Side-chain recognition between a minibinder and a DUF3846 protein

A surface that mixes exposed hydrocarbon with polar and charged groups sets a binder two tasks: to cover the first and to repay the second for any water it displaces. The DUF3846 domain-containing protein from Micrococcaceae presents such a site, here faced by a 77-residue minibinder. Every structure is computed, and every effect on binding is a judgment drawn from a modelled interface, not a measurement.

Target sequence: MIRKCIALVVPARLGEDVTARSLDVRYGTLQALYGPRDCIVRGDWQAYLRADNGGNLGPNLRAMQLLHETGLYLPEVAGNALFLGSTEHGWATDAPEHLIRLAERLFDMRLVAVELV

Starting binder: NELAREARRLFADDPEVELLRKETVEVDGEPHTRFTFRLNVNGRVRVKTKILPAEFLISESLRYAKELVRVWVERLR

The two are predicted to dock like this:
């Protein structure tokens, strides 16, 4: 069964837009994009961050700012970042509305969740 | 003050960008710095702001400001 969740996608390149997107979050799909050490869990949300500097993408300044505003200072966040909700059992779910609203405020934009089939 | 001086140096030679002011502001009880820029690209003038945590390292804040201004200028061209 395909499992889709709304994810907050924060590209490392500032010229690429931050988006809210429906993504397939089945175990194998996320593992193909991120290694097992690329995840941080914080209360009702989790973040997938590249530990190896995302190739040549460089630091992700927006992800660093977002994390800082949630109380987590990580100065070496690099590469594209993906934010999802987290159930109390650690399963991925839709990104919580408070995180989406924070991103809208920080990055001066409106995020409308787009469901993809 | 050091951040303001460095920011002025960073943009001093760019006729399309002027740092108008740097202010300390409070967001949710935490100190932040608000940067206000005036952009003038081919006669198109825009005033843009960015608020960053005061606790960011100076190098991180300057990199963020530099890259963000570059994006804004390109979008005005």
């Amino acid at each position: 069964m395909i499992r889709k969740c709304i994810a907050l996608v924060v590209p490392a390149r500032l010229g690429e837009d931050v988006t809210a997107r429906s993504l397939d979050v089945r175990y194998g799909t996320l593992q193909a994009l991120y290694g097992p050490r690329d995840c941080i869990v914080r209360g009702d949300w989790q973040a997938y961050l590249r530990a190896d500097n995302g190739g040549n993408l460089g630091p992700n300044l927006r992800a660093m700012q977002l994390l800082h505003e949630t109380g987590l200072y990580l100065p070496e966040v690099a590469g594209n970042a993906l934010f999802l909700g987290s159930t109390e059992h650690g399963w991925a779910t839709d990104a919580p509305e408070h995180l989406i609203r924070l991103a809208e405020r920080l990055f001066d934009m409106r995020l409308v969740a787009v469901e993809l089939v | 003050n050091e951040l303001a001086r460095e920011a002025r140096r960073l943009f001093a030679d760019d006729p399309e960008v002027e740092l108008l002011r740097k202010e300390t502001v409070e967001v949710d009880g935490e100190p932040h710095t608000r940067f206000t820029f005036r952009l003038n690209v081919n006669g198109r003038v825009r005033v843009k702001t960015k608020i960053l945590p005061a606790e960011f390292l100076i190098s991180e804040s300057l990199r963020y400001a530099k890259e963000l201004v570059r994006v804004w200028v390109e979008r005005l061209r």

The starting design is the first running best. From its sheet, K50 and the backbone of I51 hydrogen-bond to target Q65, and H32 to target E69. In its loops, F56 lies against target H68 and D28 pairs with target R105. Its second helix sets Y64 among target L14, L61, R62 and Q65.

The binder mutation K50G is predicted to diminish binding. Lysine hydrogen-bonds to both target Q65 and the backbone of target L106. Glycine has no side chain to make either bond, and the variant cannot be placed reliably on the target.

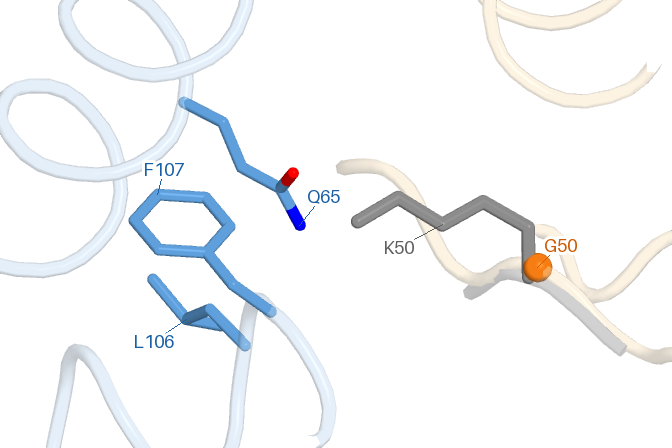
K50G is overlaid on the earlier pose near target Q65, L106 and F107, with the old side chain gray, the new residue orange and the target blue. Only one of the repeated predictions is pictured each time, with dashes for its possible hydrogen bonds; a bond that most other predictions lack is treated as absent in the text.

With K50T and L68I together, predicted binding is weaker. Threonine is probably too short to reach the lysine's partners, while binder L68 only grazes target L14. The variant's placement is uncertain, and neither mutation can be blamed alone.

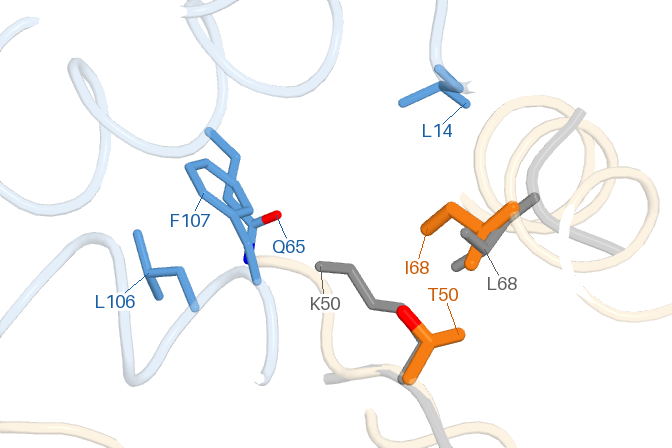
K50T and L68I are superimposed on the earlier pose beside target L14, Q65 and L106.

The variant carrying R63W and E67N is expected to be a weaker binder. On the binder's second helix, R63 rests against target P59 and L61, and E67 brushes target L14. A rigid indole may fit poorly there, but no dependable complex shows this or separates the two mutations.

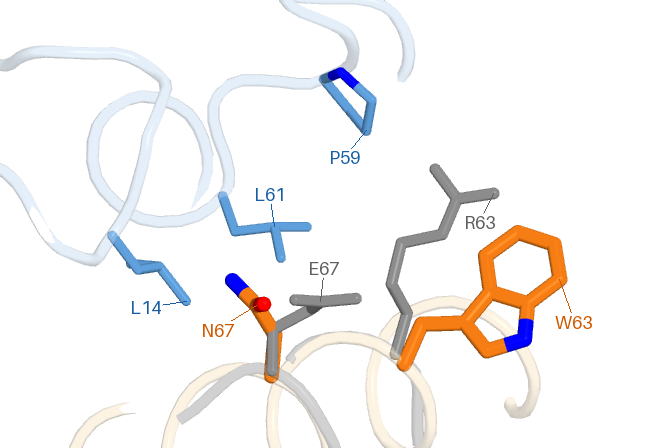
R63W and E67N appear on the earlier pose with target L14, P59 and L61.

For P53S with R75N, the predicted effect is negative. Binder P53 leans on target H68, while binder R75 forms a salt bridge with target D17 and a hydrogen bond to the backbone of target G15. The new geometry is unresolved, though serine offers less nonpolar surface and asparagine lacks arginine's charge and reach.

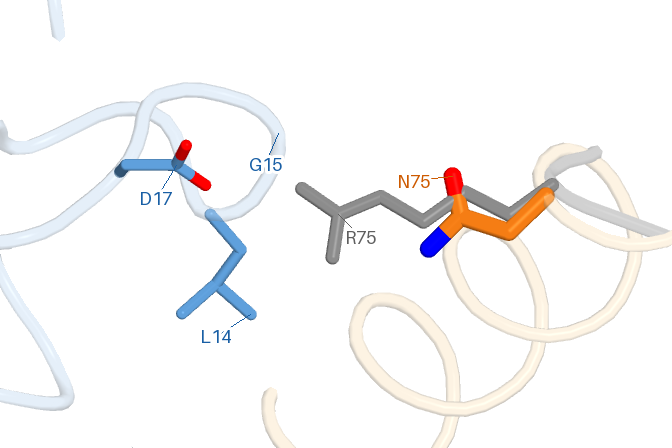
R75N is laid onto the earlier pose near target L14, G15 and D17.

R63L alone weakens predicted binding. Leucine seems a reasonable match for the arginine's nonpolar neighbors, target P59 and L61, yet the variant settles into no trustworthy arrangement. The contacts do not explain the result.

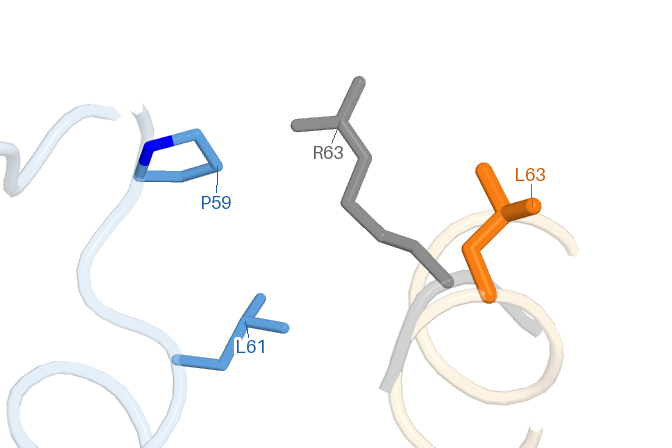
R63L is shown on the earlier pose beside target P59 and L61.

F56N is predicted to reduce binding. From its binder loop, the phenyl ring lies against target Q65, H68 and Y73. A small polar amide presumably cannot replace that broad face, although its own position is uncertain.

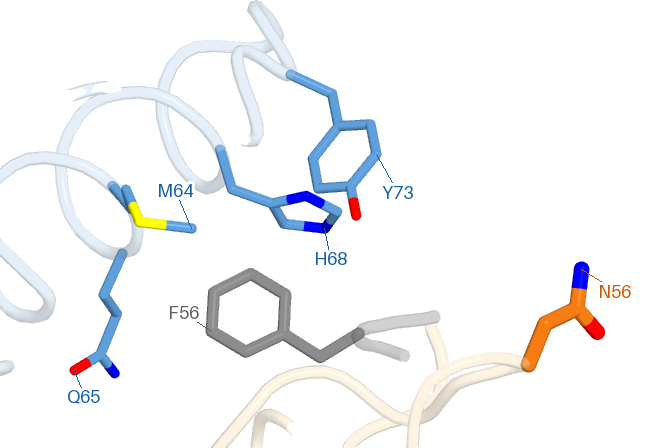
F56N is overlaid on the earlier pose among target M64, Q65, H68 and Y73.

When L57P and R63L are combined, predicted binding is stronger, and this variant becomes the running best. Binder L63 keeps the contact with target L61 but not P59, and the light touch of binder residue 57 moves from target Y73 to H68. Binder P53 gains contact with target E69, while binder E60 loses its hydrogen bond to target Y73. Since R63L alone is unfavorable, proline makes the difference in this pairing, perhaps by restraining the loop before the helix.

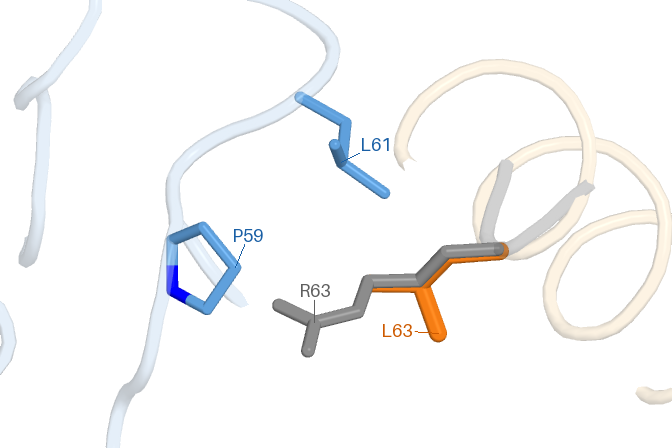
R63L is drawn with target P59 and L61.

On this background, K50R makes predicted binding much weaker. Lysine still links target Q65 to the backbone of target L106, whereas the arginine variant has no reliable placement. Charge is conserved, so the size and geometry of the charged group probably matter.

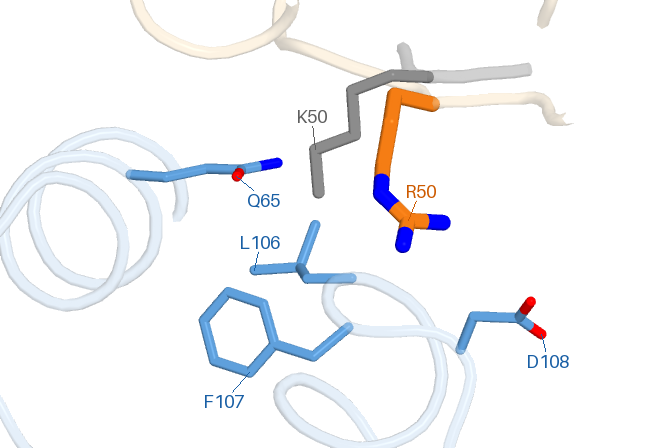
K50R appears beside target Q65, L106, F107 and D108.

The pair D28E and K50N has a strongly negative predicted effect. In the running best, binder D28 only skims target R105, while K50 holds both its hydrogen bonds. Asparagine may be too short to keep them, but the modelled complex is doubtful and D28E could also contribute.

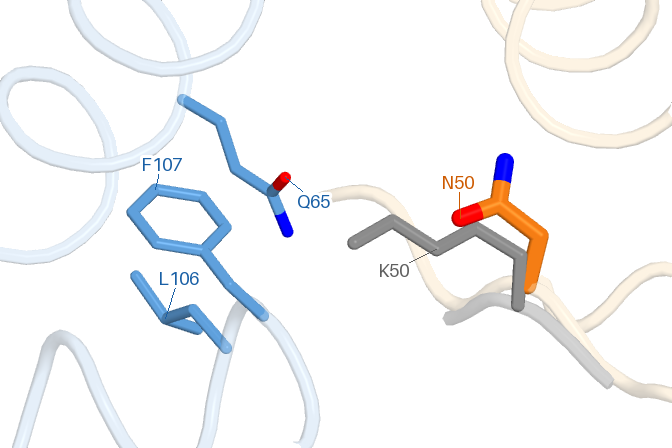
K50N is superimposed on the earlier pose near target Q65, L106 and F107.

F56V is expected to give a far weaker binder. The ring now covers target M64, Q65 and H68, and the valine variant finds no convincing fit. Taken with F56N, this suggests that the position needs a large, flat side chain, and that hydrophobicity alone is insufficient.

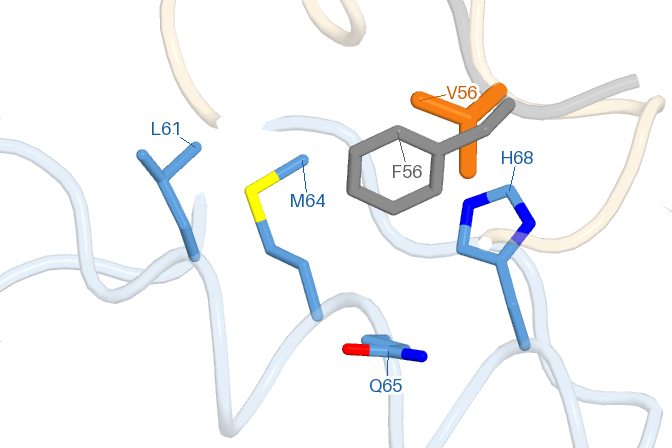
F56V is laid onto the earlier pose with target L61, M64, Q65 and H68.

E30R is predicted to boost binding and joins the running best. The glutamate, on the binder's second strand, has no steady partner. Arginine forms a salt bridge with target E69 and hydrogen-bonds to its backbone, plausibly turning a repulsion between acids into an attraction.

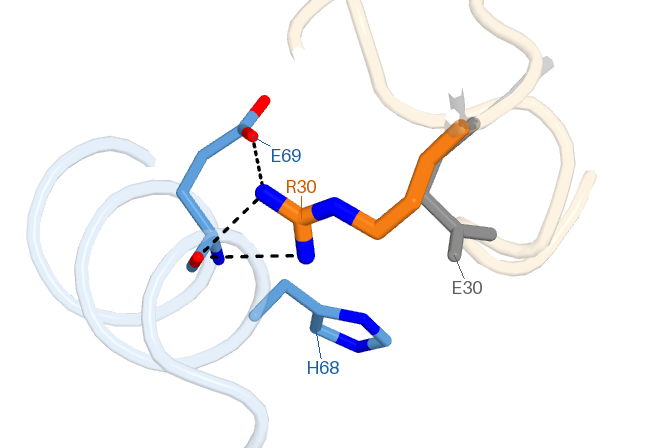
E30R is shown with target H68 and E69.

With D28W, predicted binding is much weaker. The binder loop trades a salt bridge to target R105 for packing against target E69, L102, R105 and L106. Elsewhere, binder L52 loses contact with target Q65, and binder E60 with target L61. The indole's wider footprint apparently repays neither the lost ion pair nor that disturbance.

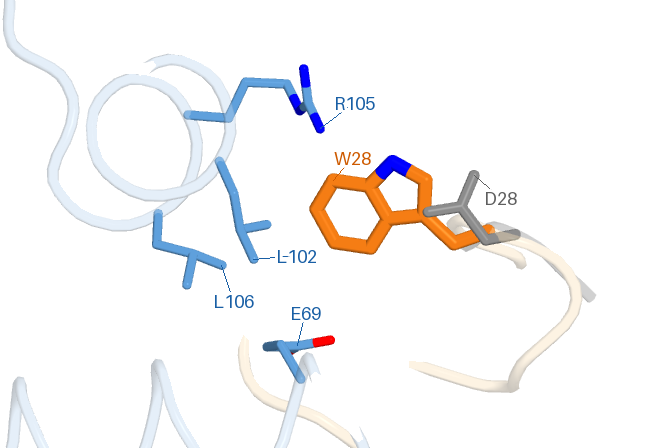
D28W is drawn among target E69, L102, R105 and L106.

Together, I51Y and L63Y are predicted to diminish binding sharply. Binder I51 bonds to target Q65 through its backbone, and binder L63 sits against target L61. Either tyrosine might crowd its surroundings, but without a credible complex the cause stays open.

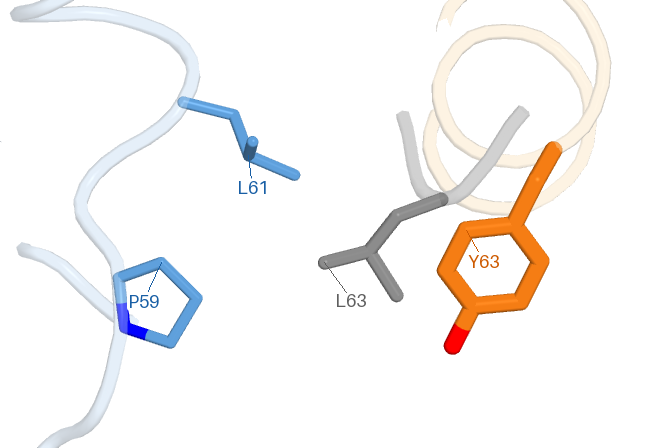
L63Y is overlaid on the earlier pose beside target P59 and L61.

The predicted effect of E67K is strongly negative. The binder glutamate makes only glancing contact with target L14, which does not explain so large a change, and the lysine variant cannot be positioned with confidence. Reversing the charge may upset interactions within the binder.

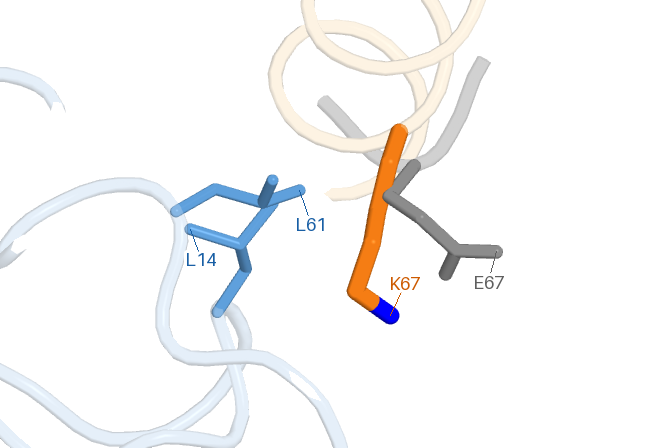
E67K appears on the earlier pose near target L14 and L61.

E60I is expected to make a far stronger binder and is carried into the running best. Near the start of the binder's second helix, glutamate lies against target L61 and M64, while isoleucine contacts M64 alone. The likely benefit is that hydrocarbon replaces a charge beside a nonpolar patch. The adjoining binder loop also adjusts: F56 reaches target L74, and E55 moves its hydrogen bond from target Y73 to H68, against which it now rests. Binder L52 gives up its contact with target Q65.

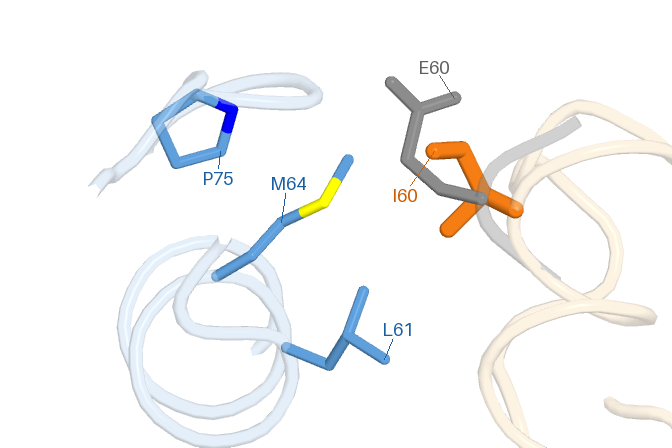
E60I is shown with target L61, M64 and P75.

R8Y weakens predicted binding. Neither residue, on the binder's first helix, touches the target steadily. Even so, binder D28 loses its salt bridge to target R105, and binder E55 and F56 lose contact with target Y73 and L74, respectively. The effect is presumably indirect.

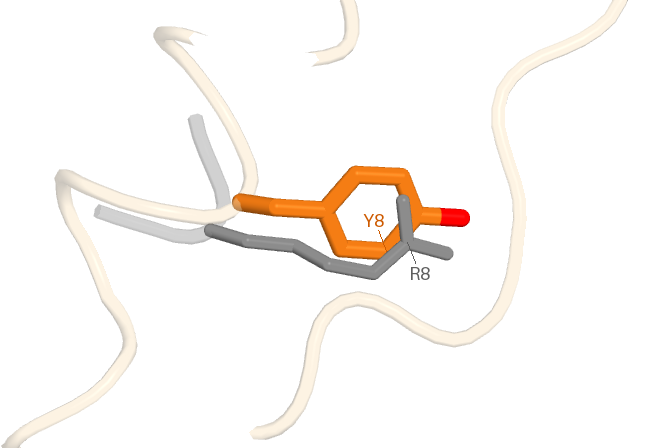
R8Y is shown with no target residue close enough to draw.

The best design overall carries E30R, L57P, E60I and R63L, and its predicted binding is far stronger than that of the start. In its confidently modelled interface, binder P57 rests on target L74, and binder R30 hydrogen-bonds to target H68 instead of E69.

Final binder: NELAREARRLFADDPEVELLRKETVEVDGRPHTRFTFRLNVNGRVRVKTKILPAEFPISISLLYAKELVRVWVERLR

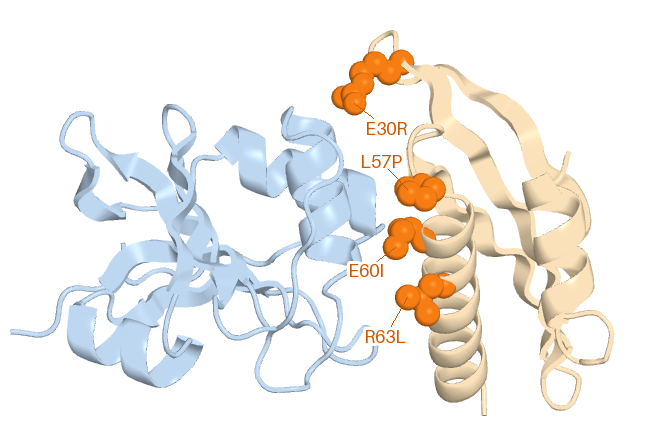
The final complex shows the target in pale blue and the binder in pale orange, with side chains that differ from the start as orange spheres.

Against this target, the predictions favor closely fitted nonpolar contacts flanked by polar groups of the right reach. The binder's nonpolar share comes from an aromatic ring at 56 over target M64, Q65, H68 and L74, isoleucine at 60 against target M64, and leucine at 63 against target L61, the last favored only alongside proline at 57. The preferred polar residues are lysine at 50 for target Q65 and the L106 backbone, aspartate at 28 for target R105, and arginine at 30 near target H68 and E69. Binder H32, the I51 backbone, P53, Y64, V71 and R75 contact the target in both the starting and final designs, though none is tested alone.

The predictions disfavor replacing binder K50, even with arginine, shrinking F56, leaving an acid at 60 or putting tryptophan at 28. Large aromatics at 63 are suspect, though seen only in double mutants. Lysine at 67 and tyrosine at 8 are also unfavorable, so a position with little or no target contact is not necessarily free to change.